A phenylalanine projects from a helix of the target, an ASCH domain-containing protein, with an isoleucine and a histidine one turn along. This helix and the segments around it form the site for a 120-residue nanobody.

Target sequence: MEYRVRAKFVLKKLPAFYQVLVDGTVANQKPDGAEIVSSMKQAKITGPDTIEWFETCYCPSPLKHERETVYDEYLENIETDLVQERGEIEGDSFWSFLEIHSKT

Starting nanobody: EVQLVESGGGLVQAGGSLRLSCAASGFSIDDYIMDWYRQAPGKQRVVVASIHSDGTTVYSNSVKGRFTISRDNAKNTVYLQMNSLKPEDTAVYYCAALTTDEDDHLLIYWGQGTQVTVSS

A model of the two together, with the target as the first chain:
């Protein structure tokens, strides 16, 4: 199943979010940690505090494990839409924003 | 009434230098996070440099050591000094001002961009 995901990021949480995305904490989580890191590297800023990305999930409830282990800690107002295939998202690089705005 | 106007773009040979300016009106830049973004042809727009309200500067790895962000509060202007330019630096460069509203929601104000072209 392919999902288009939309969420709000929280500027104050970005340093901690970036830390877990780059230090192996998220990447080593089973079953989906590597995909979460890849998703954040491909995420697009589509509004002032809004990001969107595509994520593959086979869960009965969309992104349940990813939300419970990572996304709900750092993101807000997560919405998912089932899509037949990945398209294009117009927006700025969330990853470049993270790299710049995660340093203390 | 918030307005950001970039200037200083142009054509330069590899190894050369340019200085971009971002003149702000309608707000004081020392109360904001000020970013430079760039968008190369066919690529997503990325942040390359930031100066925070306390004067702290941060750079992407692709420009660190070559680019310097600075500000002049008296002129309400942010600068990007670009040295040792490479063809890969060819892009439209955008200035952005970041703040939060009374409810801590992020607000971003954008300039219109200035073209930088680096020839080999």
């Amino acid at each position: 199943m392919e999902y288009r995901v939309r969420a709000k990021f929280v500027l104050k949480k970005l340093p901690a979010f970036y830390q877990v995305l780059v230090d192996g904490t998220v990447a080593n989580q089973k079953p989906d940690g590597a995909e979460i890191v890849s998703s954040m590297k491909q995420a697009k800023i589509t509004g002032p505090d809004t990001i969107e990305w595509f994520e593959t999930c086979y869960c009965p409830s969309p992104l349940k494990h990813e939300r419970e282990t990572v996304y709900d800690e750092y993101l807000e107002n997560i919405e998912t839409d089932l899509v037949q295939e990945r398209g294009e998202i117009e927006g700025d690089s969330f990853w470049s924003f993270l790299e710049i705005h995660s340093k203390t | 009434e918030v307005q950001l106007v970039e200037s200083g773009g142009g054509l330069v040979q590899a190894g050369g230098s340019l200085r971009l300016s971002c003149a702000a009106s309608g707000f004081s830049i020392d109360d904001y996070i000020m970013d430079w973004y760039r968008q190369a042809p066919g690529k997503q727009r990325v942040v390359v440099a930031s100066i925070h309200s306390d004067g702290t500067t941060v750079y992407s790895n692709s420009v660190k050591g070559r680019f310097t962000i600075s500000r002049d509060n008296a002129k309400n202007t942010v600068y990007l000094q670009m040295n040792s330019l490479k063809p890969e630096d060819t892009a439209v460069y955008y200035c952005a001002a970041l703040t939060t509203d009374e409810d801590d929601h992020l607000l971003i104000y954008w300039g219109q961009g200035t073209q930088v072209t680096v020839s080999s």

Every structure and every change in binding here comes from prediction, not measurement. Residues are numbered sequentially along each chain, without an antibody scheme. All swaps are in the nanobody, and each mutant is made from and compared with the parent sequence, the best design so far.

Problem: L98 in CDR3 rests against target F97. Is predicted binding up, down, or flat after L98V?

Solution: Down, sharply. V98 has no lasting target contact, probably because valine is too short to reach the ring. New packing of binder I33 on target H101 and binder L106 on target L11 does not compensate.

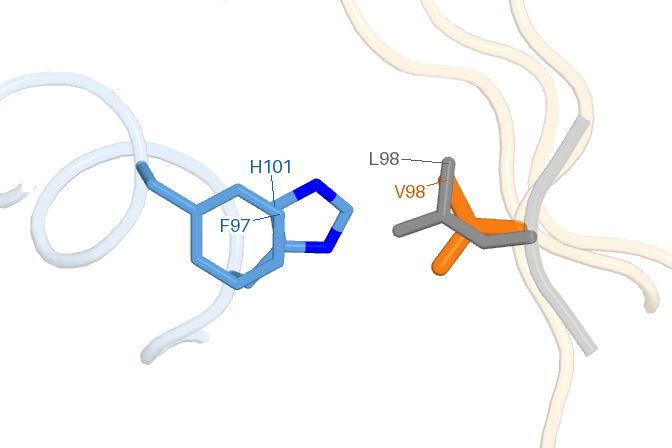
L98V beside target F97 and H101, with the old side chain gray, the new one orange and target residues blue. These views use one predicted model apiece and draw its polar contacts as dashes; the text goes by what most predictions agree on, which may be fewer bonds.

Problem: Neither S28 in CDR1 nor T56 in CDR2 keeps contact with the target. Is modelled binding tighter or looser after S28T/T56V?

Solution: Neither, really. T28 stays unengaged and V56 only grazes target T104, so both seem peripheral. Neither swap is kept.

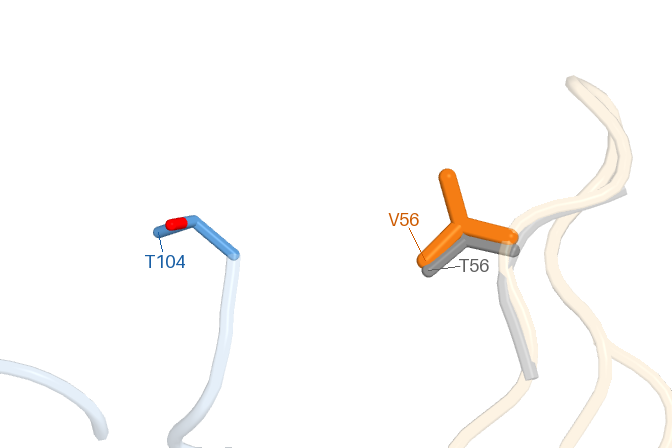
T56V beside target T104.

Problem: I108 in CDR3 lies against target P48. Is the I108V mutant predicted to be a stronger binder than the parent sequence, or a weaker one?

Solution: A stronger binder, and I108V is carried forward. V108 still meets P48, while binder V47 loses its packing against target S96. The smaller side chain may fit the proline more comfortably, but the contacts do not explain the gain.

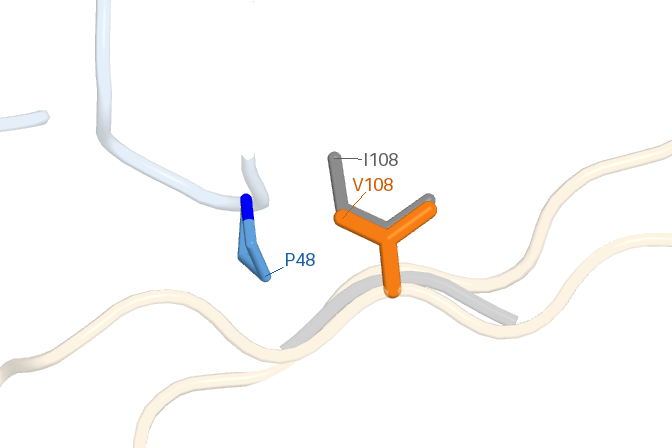
I108V beside target P48.

Problem: V58 in CDR2 sits against target I100 and K103. Classify the effect of V58M on computed affinity: enhancing, neutral, or detrimental?

Solution: Neutral, so valine stays. Methionine covers the same residues, and binder L106 gains a backbone hydrogen bond to target D49, with no evident benefit.

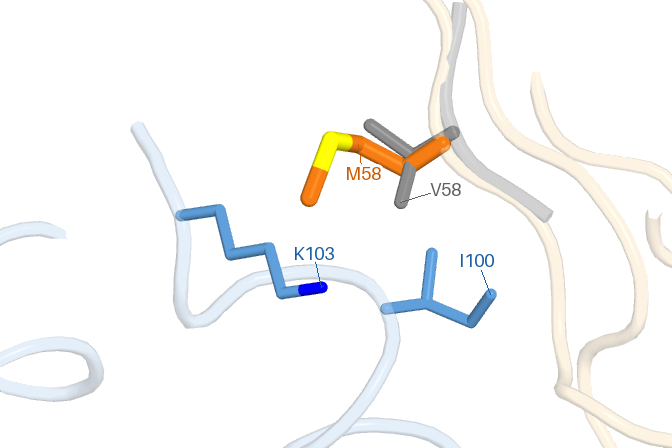
V58M with target I100 and K103.

Problem: D35 in CDR1 hydrogen-bonds to target H101. Up, down, or flat: expected binding after D35S?

Solution: Far down. The mutant cannot be placed reliably on the target. Serine is shorter and uncharged, so it probably cannot replace the carboxylate as the histidine's partner.

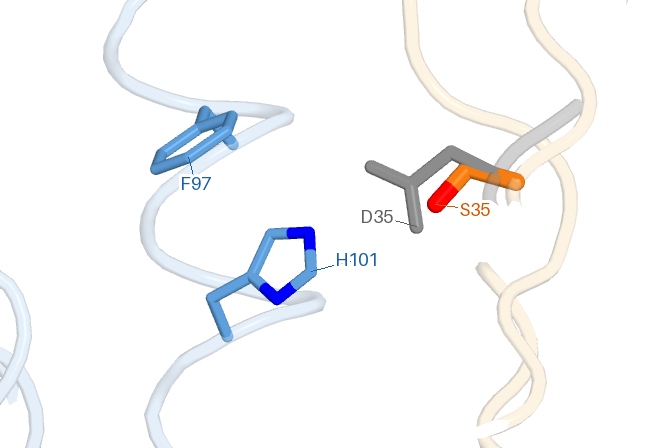
D35S laid onto the parent sequence's pose, with target F97 and H101.

Problem: In CDR2, H52 leans on target T104 and Y59 brushes target I100. Tighter or looser predicted binding after H52K/Y59F?

Solution: Tighter, and both swaps join the parent sequence. K52 hydrogen-bonds to the backbone of target K103, while F59 lightly touches I100 and K103. The new bond or the removal of tyrosine's hydroxyl could help, but this mutant cannot separate them.

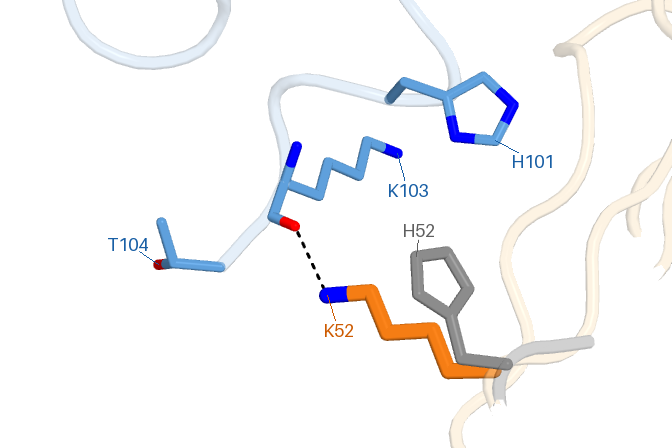
H52K with target H101, K103 and T104.

Problem: I33 in CDR1 skims target L11 and H101, and L106 in CDR3 nestles among target F9, P48 and D49. Is I33V/L106Y expected to give a stronger binder or a weaker one?

Solution: A much weaker one. V33 skims only H101. Y106 contacts F9, L11 and D49, and its backbone hydrogen-bonds to that of P48. However, binder D104 loses its salt bridge to target K12, and binder V108 no longer packs against P48. The bulky ring may displace CDR3, though I33V could share the blame.

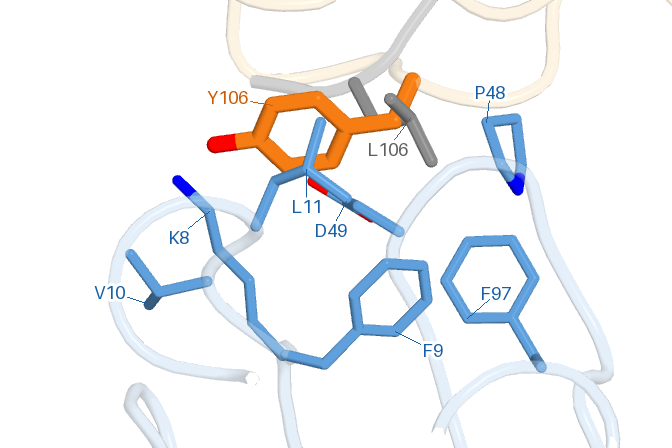
L106Y among target residues including F9, L11, P48 and D49.

Problem: Binder V58 still contacts target I100 and K103. Is V58Q enhancing, neutral, or detrimental to modelled affinity?

Solution: Neutral, and it is not kept. Glutamine meets both residues, perhaps because its methylene groups stand in for valine's nonpolar surface.

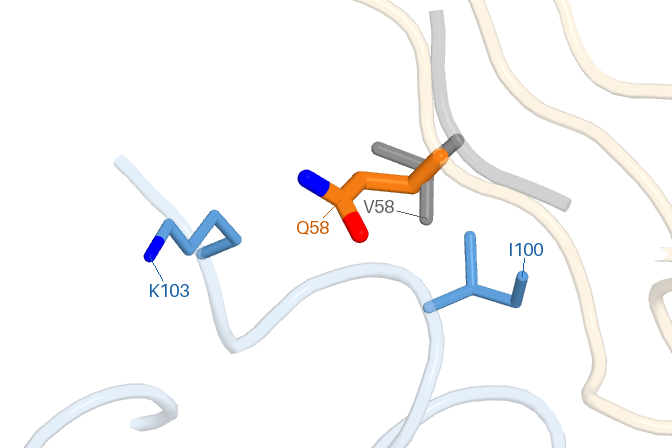
V58Q with target I100 and K103.

Problem: H105 in CDR3 makes only glancing contact with target K8 and D49. Does H105Y send computed binding up or down, or leave it flat?

Solution: Flat, so histidine stays. Tyrosine lies against K8, but laying a ring along this flexible lysine apparently adds little.

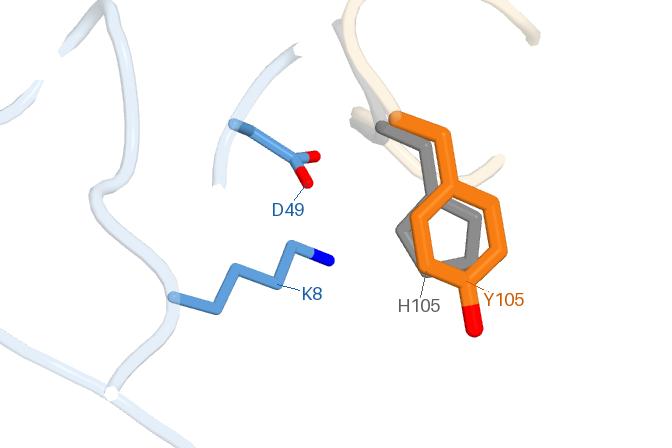
H105Y with target K8 and D49.

Problem: V58I adds a carbon to the valine facing target I100 and K103. Is predicted binding tighter or looser?

Solution: Neither, really. Isoleucine has the same partners, suggesting that valine, which is retained, already supplies the useful packing.

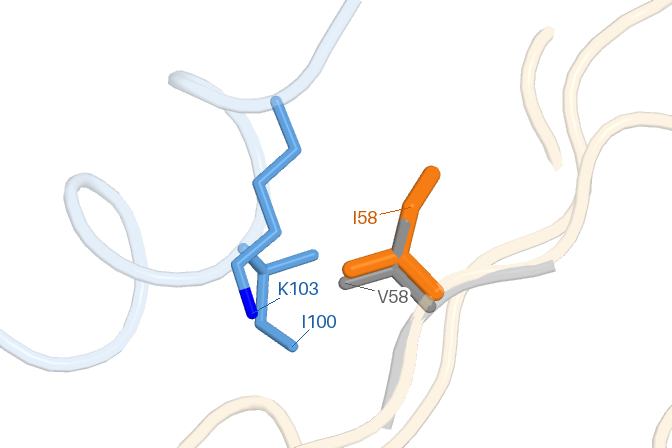
V58I with target I100 and K103.

Problem: Binder L106 fits against target F9, P48 and D49. Which better describes the prediction for L106F: a stronger binder than the parent sequence, or a weaker one?

Solution: A weaker one. Phenylalanine keeps the same neighbours, so the contacts alone do not explain the loss. A broad, rigid ring may fit here less well than branched leucine, which would also agree with the I33V/L106Y result.

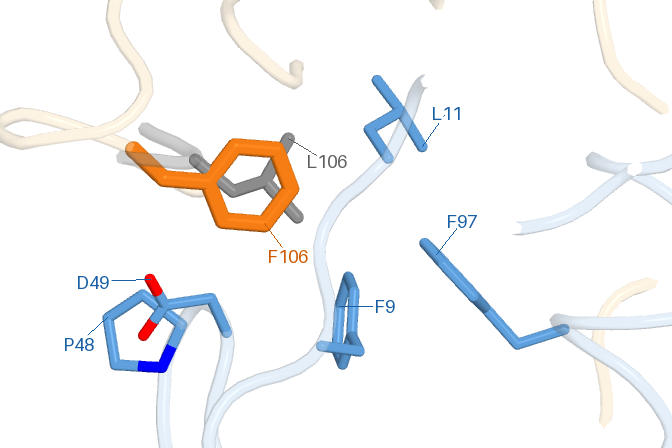
L106F with target F9, L11, P48, D49 and F97.

Problem: D103 in CDR3 has no persistent target partner. Classify the effect of D103N on expected affinity: enhancing, neutral, or detrimental?

Solution: Neutral, and the swap is dropped. Asparagine finds no partner either, so this charge seems unimportant to the interface.

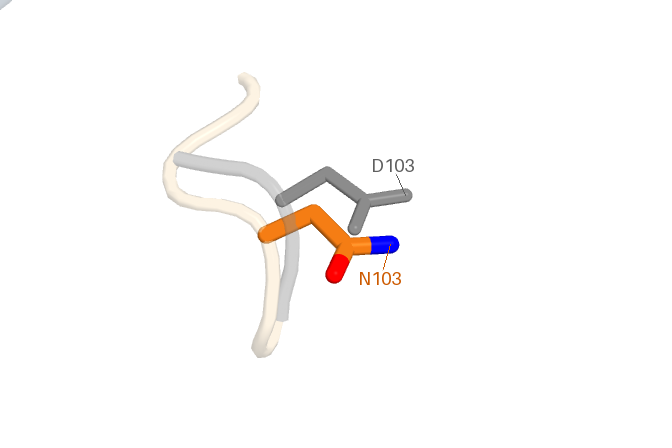
D103N, with no target residue near enough to draw.

Problem: Binder H105 just reaches target K8 and D49. Up, down, or flat: modelled binding after H105Q?

Solution: Flat, leaving the parent sequence unchanged. Glutamine touches both just as faintly, and its amide apparently finds no steady hydrogen bond.

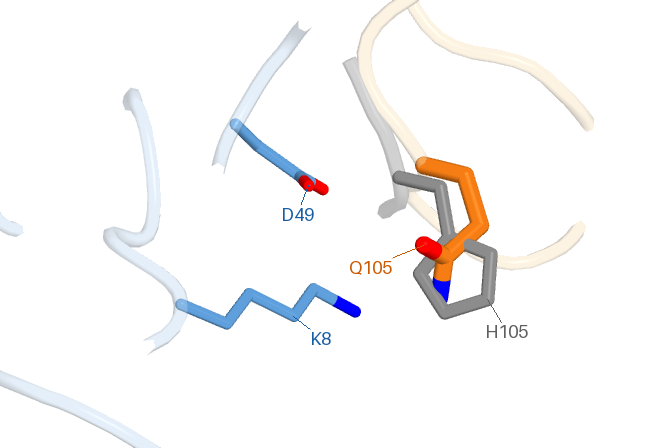
H105Q with target K8 and D49.

Problem: V58W puts tryptophan where valine meets target I100 and K103. Tighter or looser computed binding?

Solution: Far looser, with no dependable bound arrangement. Since methionine, glutamine and isoleucine are tolerated, the large indole probably exceeds the available room.

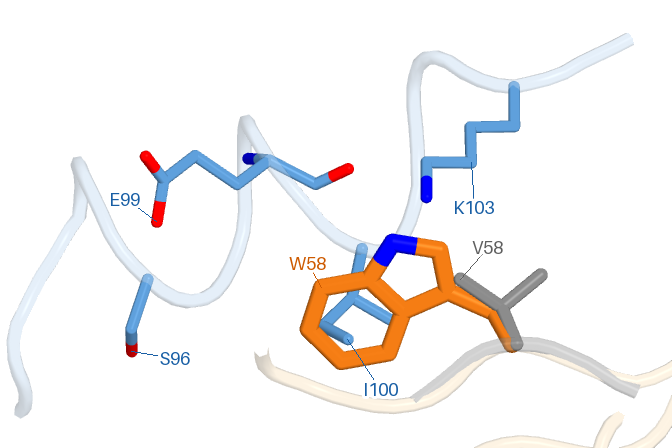
V58W laid onto the parent sequence's pose, with target S96, E99, I100 and K103.

Problem: D104 in CDR3 forms a salt bridge with target K12. Is the D104Q mutant predicted to bind more strongly or more weakly?

Solution: Neither; it is predicted to bind equivalently, and aspartate stays. Glutamine merely brushes K12. The bridge seems to be worth little, perhaps because water competes for both charges.

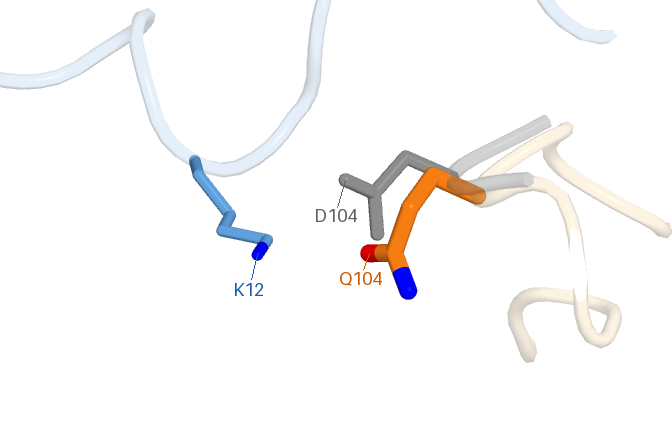
D104Q beside target K12.

Problem: Binder D35 holds its hydrogen bond to target H101. Is D35W enhancing, neutral, or detrimental to computed affinity?

Solution: Severely detrimental, and no trustworthy placement emerges. With both small serine and large tryptophan faring badly, the likely common cause is the loss of aspartate's pairing with the histidine.

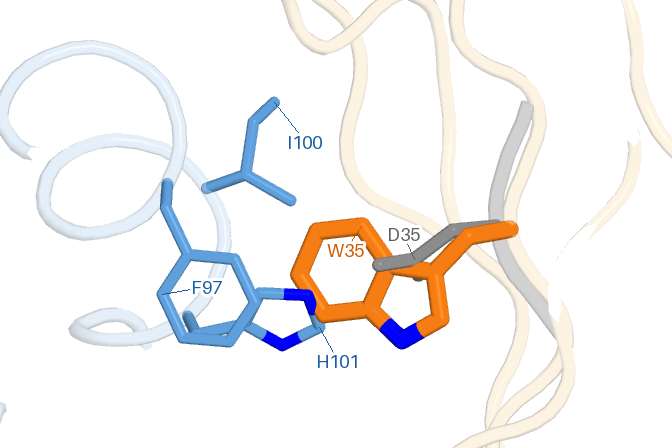
D35W laid onto the parent sequence's pose, with target F97, I100 and H101.

Problem: H105N replaces the CDR3 histidine that grazes target K8 and D49. Is predicted binding up, down, or flat?

Solution: Up, and H105N enters the parent sequence. N105 hydrogen-bonds to K8, while binder T100 and D104 gain packing against target L11 and K12, respectively. Asparagine's short amide may place an acceptor where histidine, tyrosine and glutamine do not, letting the loop settle.

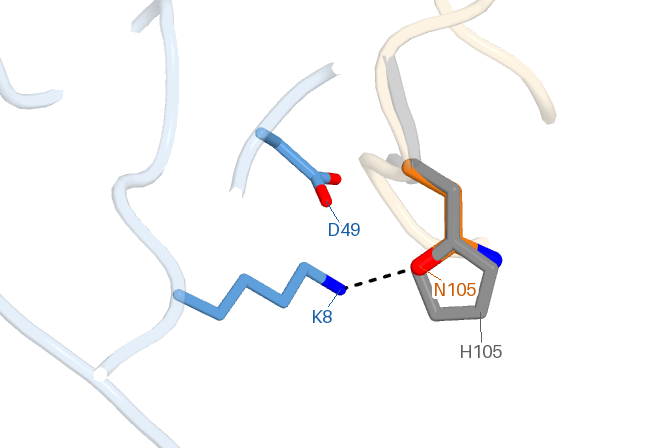
H105N with target K8 and D49.

Problem: K52 in CDR2 donates a hydrogen bond to the backbone of target K103. Tighter or looser expected binding after K52Q?

Solution: Neither, really, and lysine stays. Glutamine loses that bond and only skims target H101. The bond thus looks dispensable, a caution against crediting it for the H52K/Y59F gain.

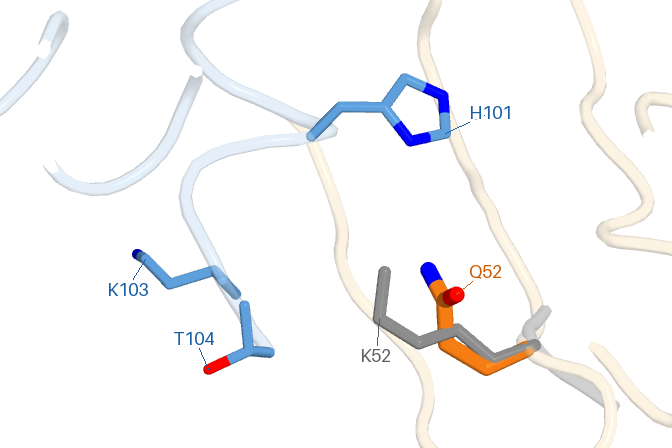
K52Q with target H101, K103 and T104.

Problem: T100 in CDR3 now rests on target L11. Is the T100E mutant modelled as a stronger binder or a weaker one?

Solution: Neither; it comes out about equal and is not kept. Glutamate also rests on L11, presumably through its methylene groups, and forms no steady salt bridge with nearby target K12.

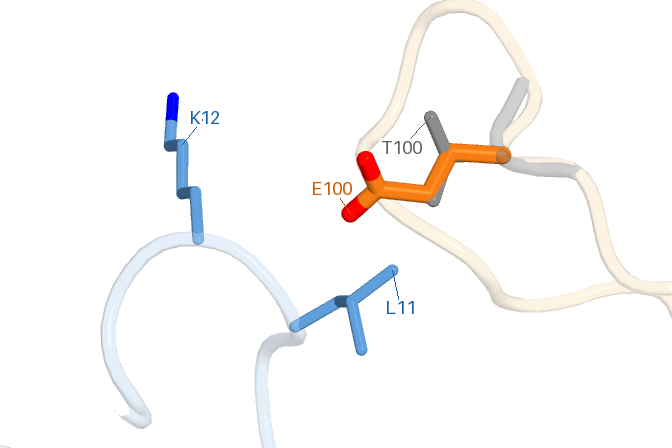
T100E with target L11 and K12.

The best design carries H52K/Y59F/H105N/I108V. It is predicted to bind far better than the starting nanobody, and its interface is modelled with confidence.

Final sequence: EVQLVESGGGLVQAGGSLRLSCAASGFSIDDYIMDWYRQAPGKQRVVVASIKSDGTTVFSNSVKGRFTISRDNAKNTVYLQMNSLKPEDTAVYYCAALTTDEDDNLLVYWGQGTQVTVSS

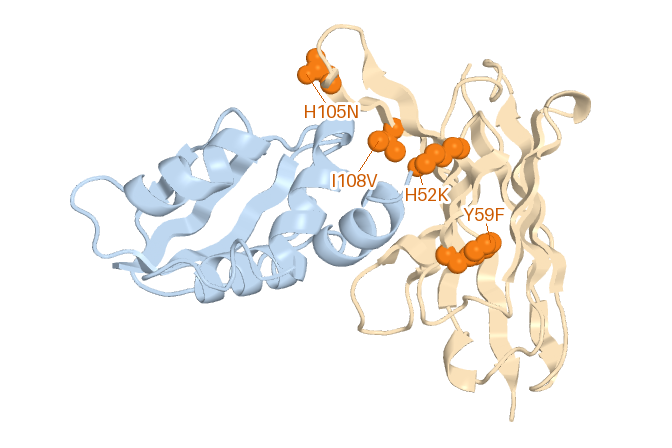
The final complex, with the target pale blue, the nanobody pale orange and side chains that differ from the start as orange spheres.

The predictions favor a binder that meets the target helix with aspartate at 35 for H101 and leucine at 98 for F97. Position 58, facing target I100 and K103, accepts valine, isoleucine, methionine or glutamine. Binder framework residues 44 to 47 also line the interface, including a salt bridge from R45 to target D92, but no swap tests them.

In CDR3, the predictions favor leucine at 106 against target F9, P48 and D49, compact valine at 108 against P48, and asparagine at 105 to hydrogen-bond with target K8. In CDR2, K52 and F59 are favored as a pair, although glutamine serves about equally at 52. Changing the charge at binder position 100, 103 or 104 makes little predicted difference. The swaps to avoid are those that remove the aspartate at 35, shorten the leucine at 98, or put tryptophan at 58 or an aromatic ring at 106.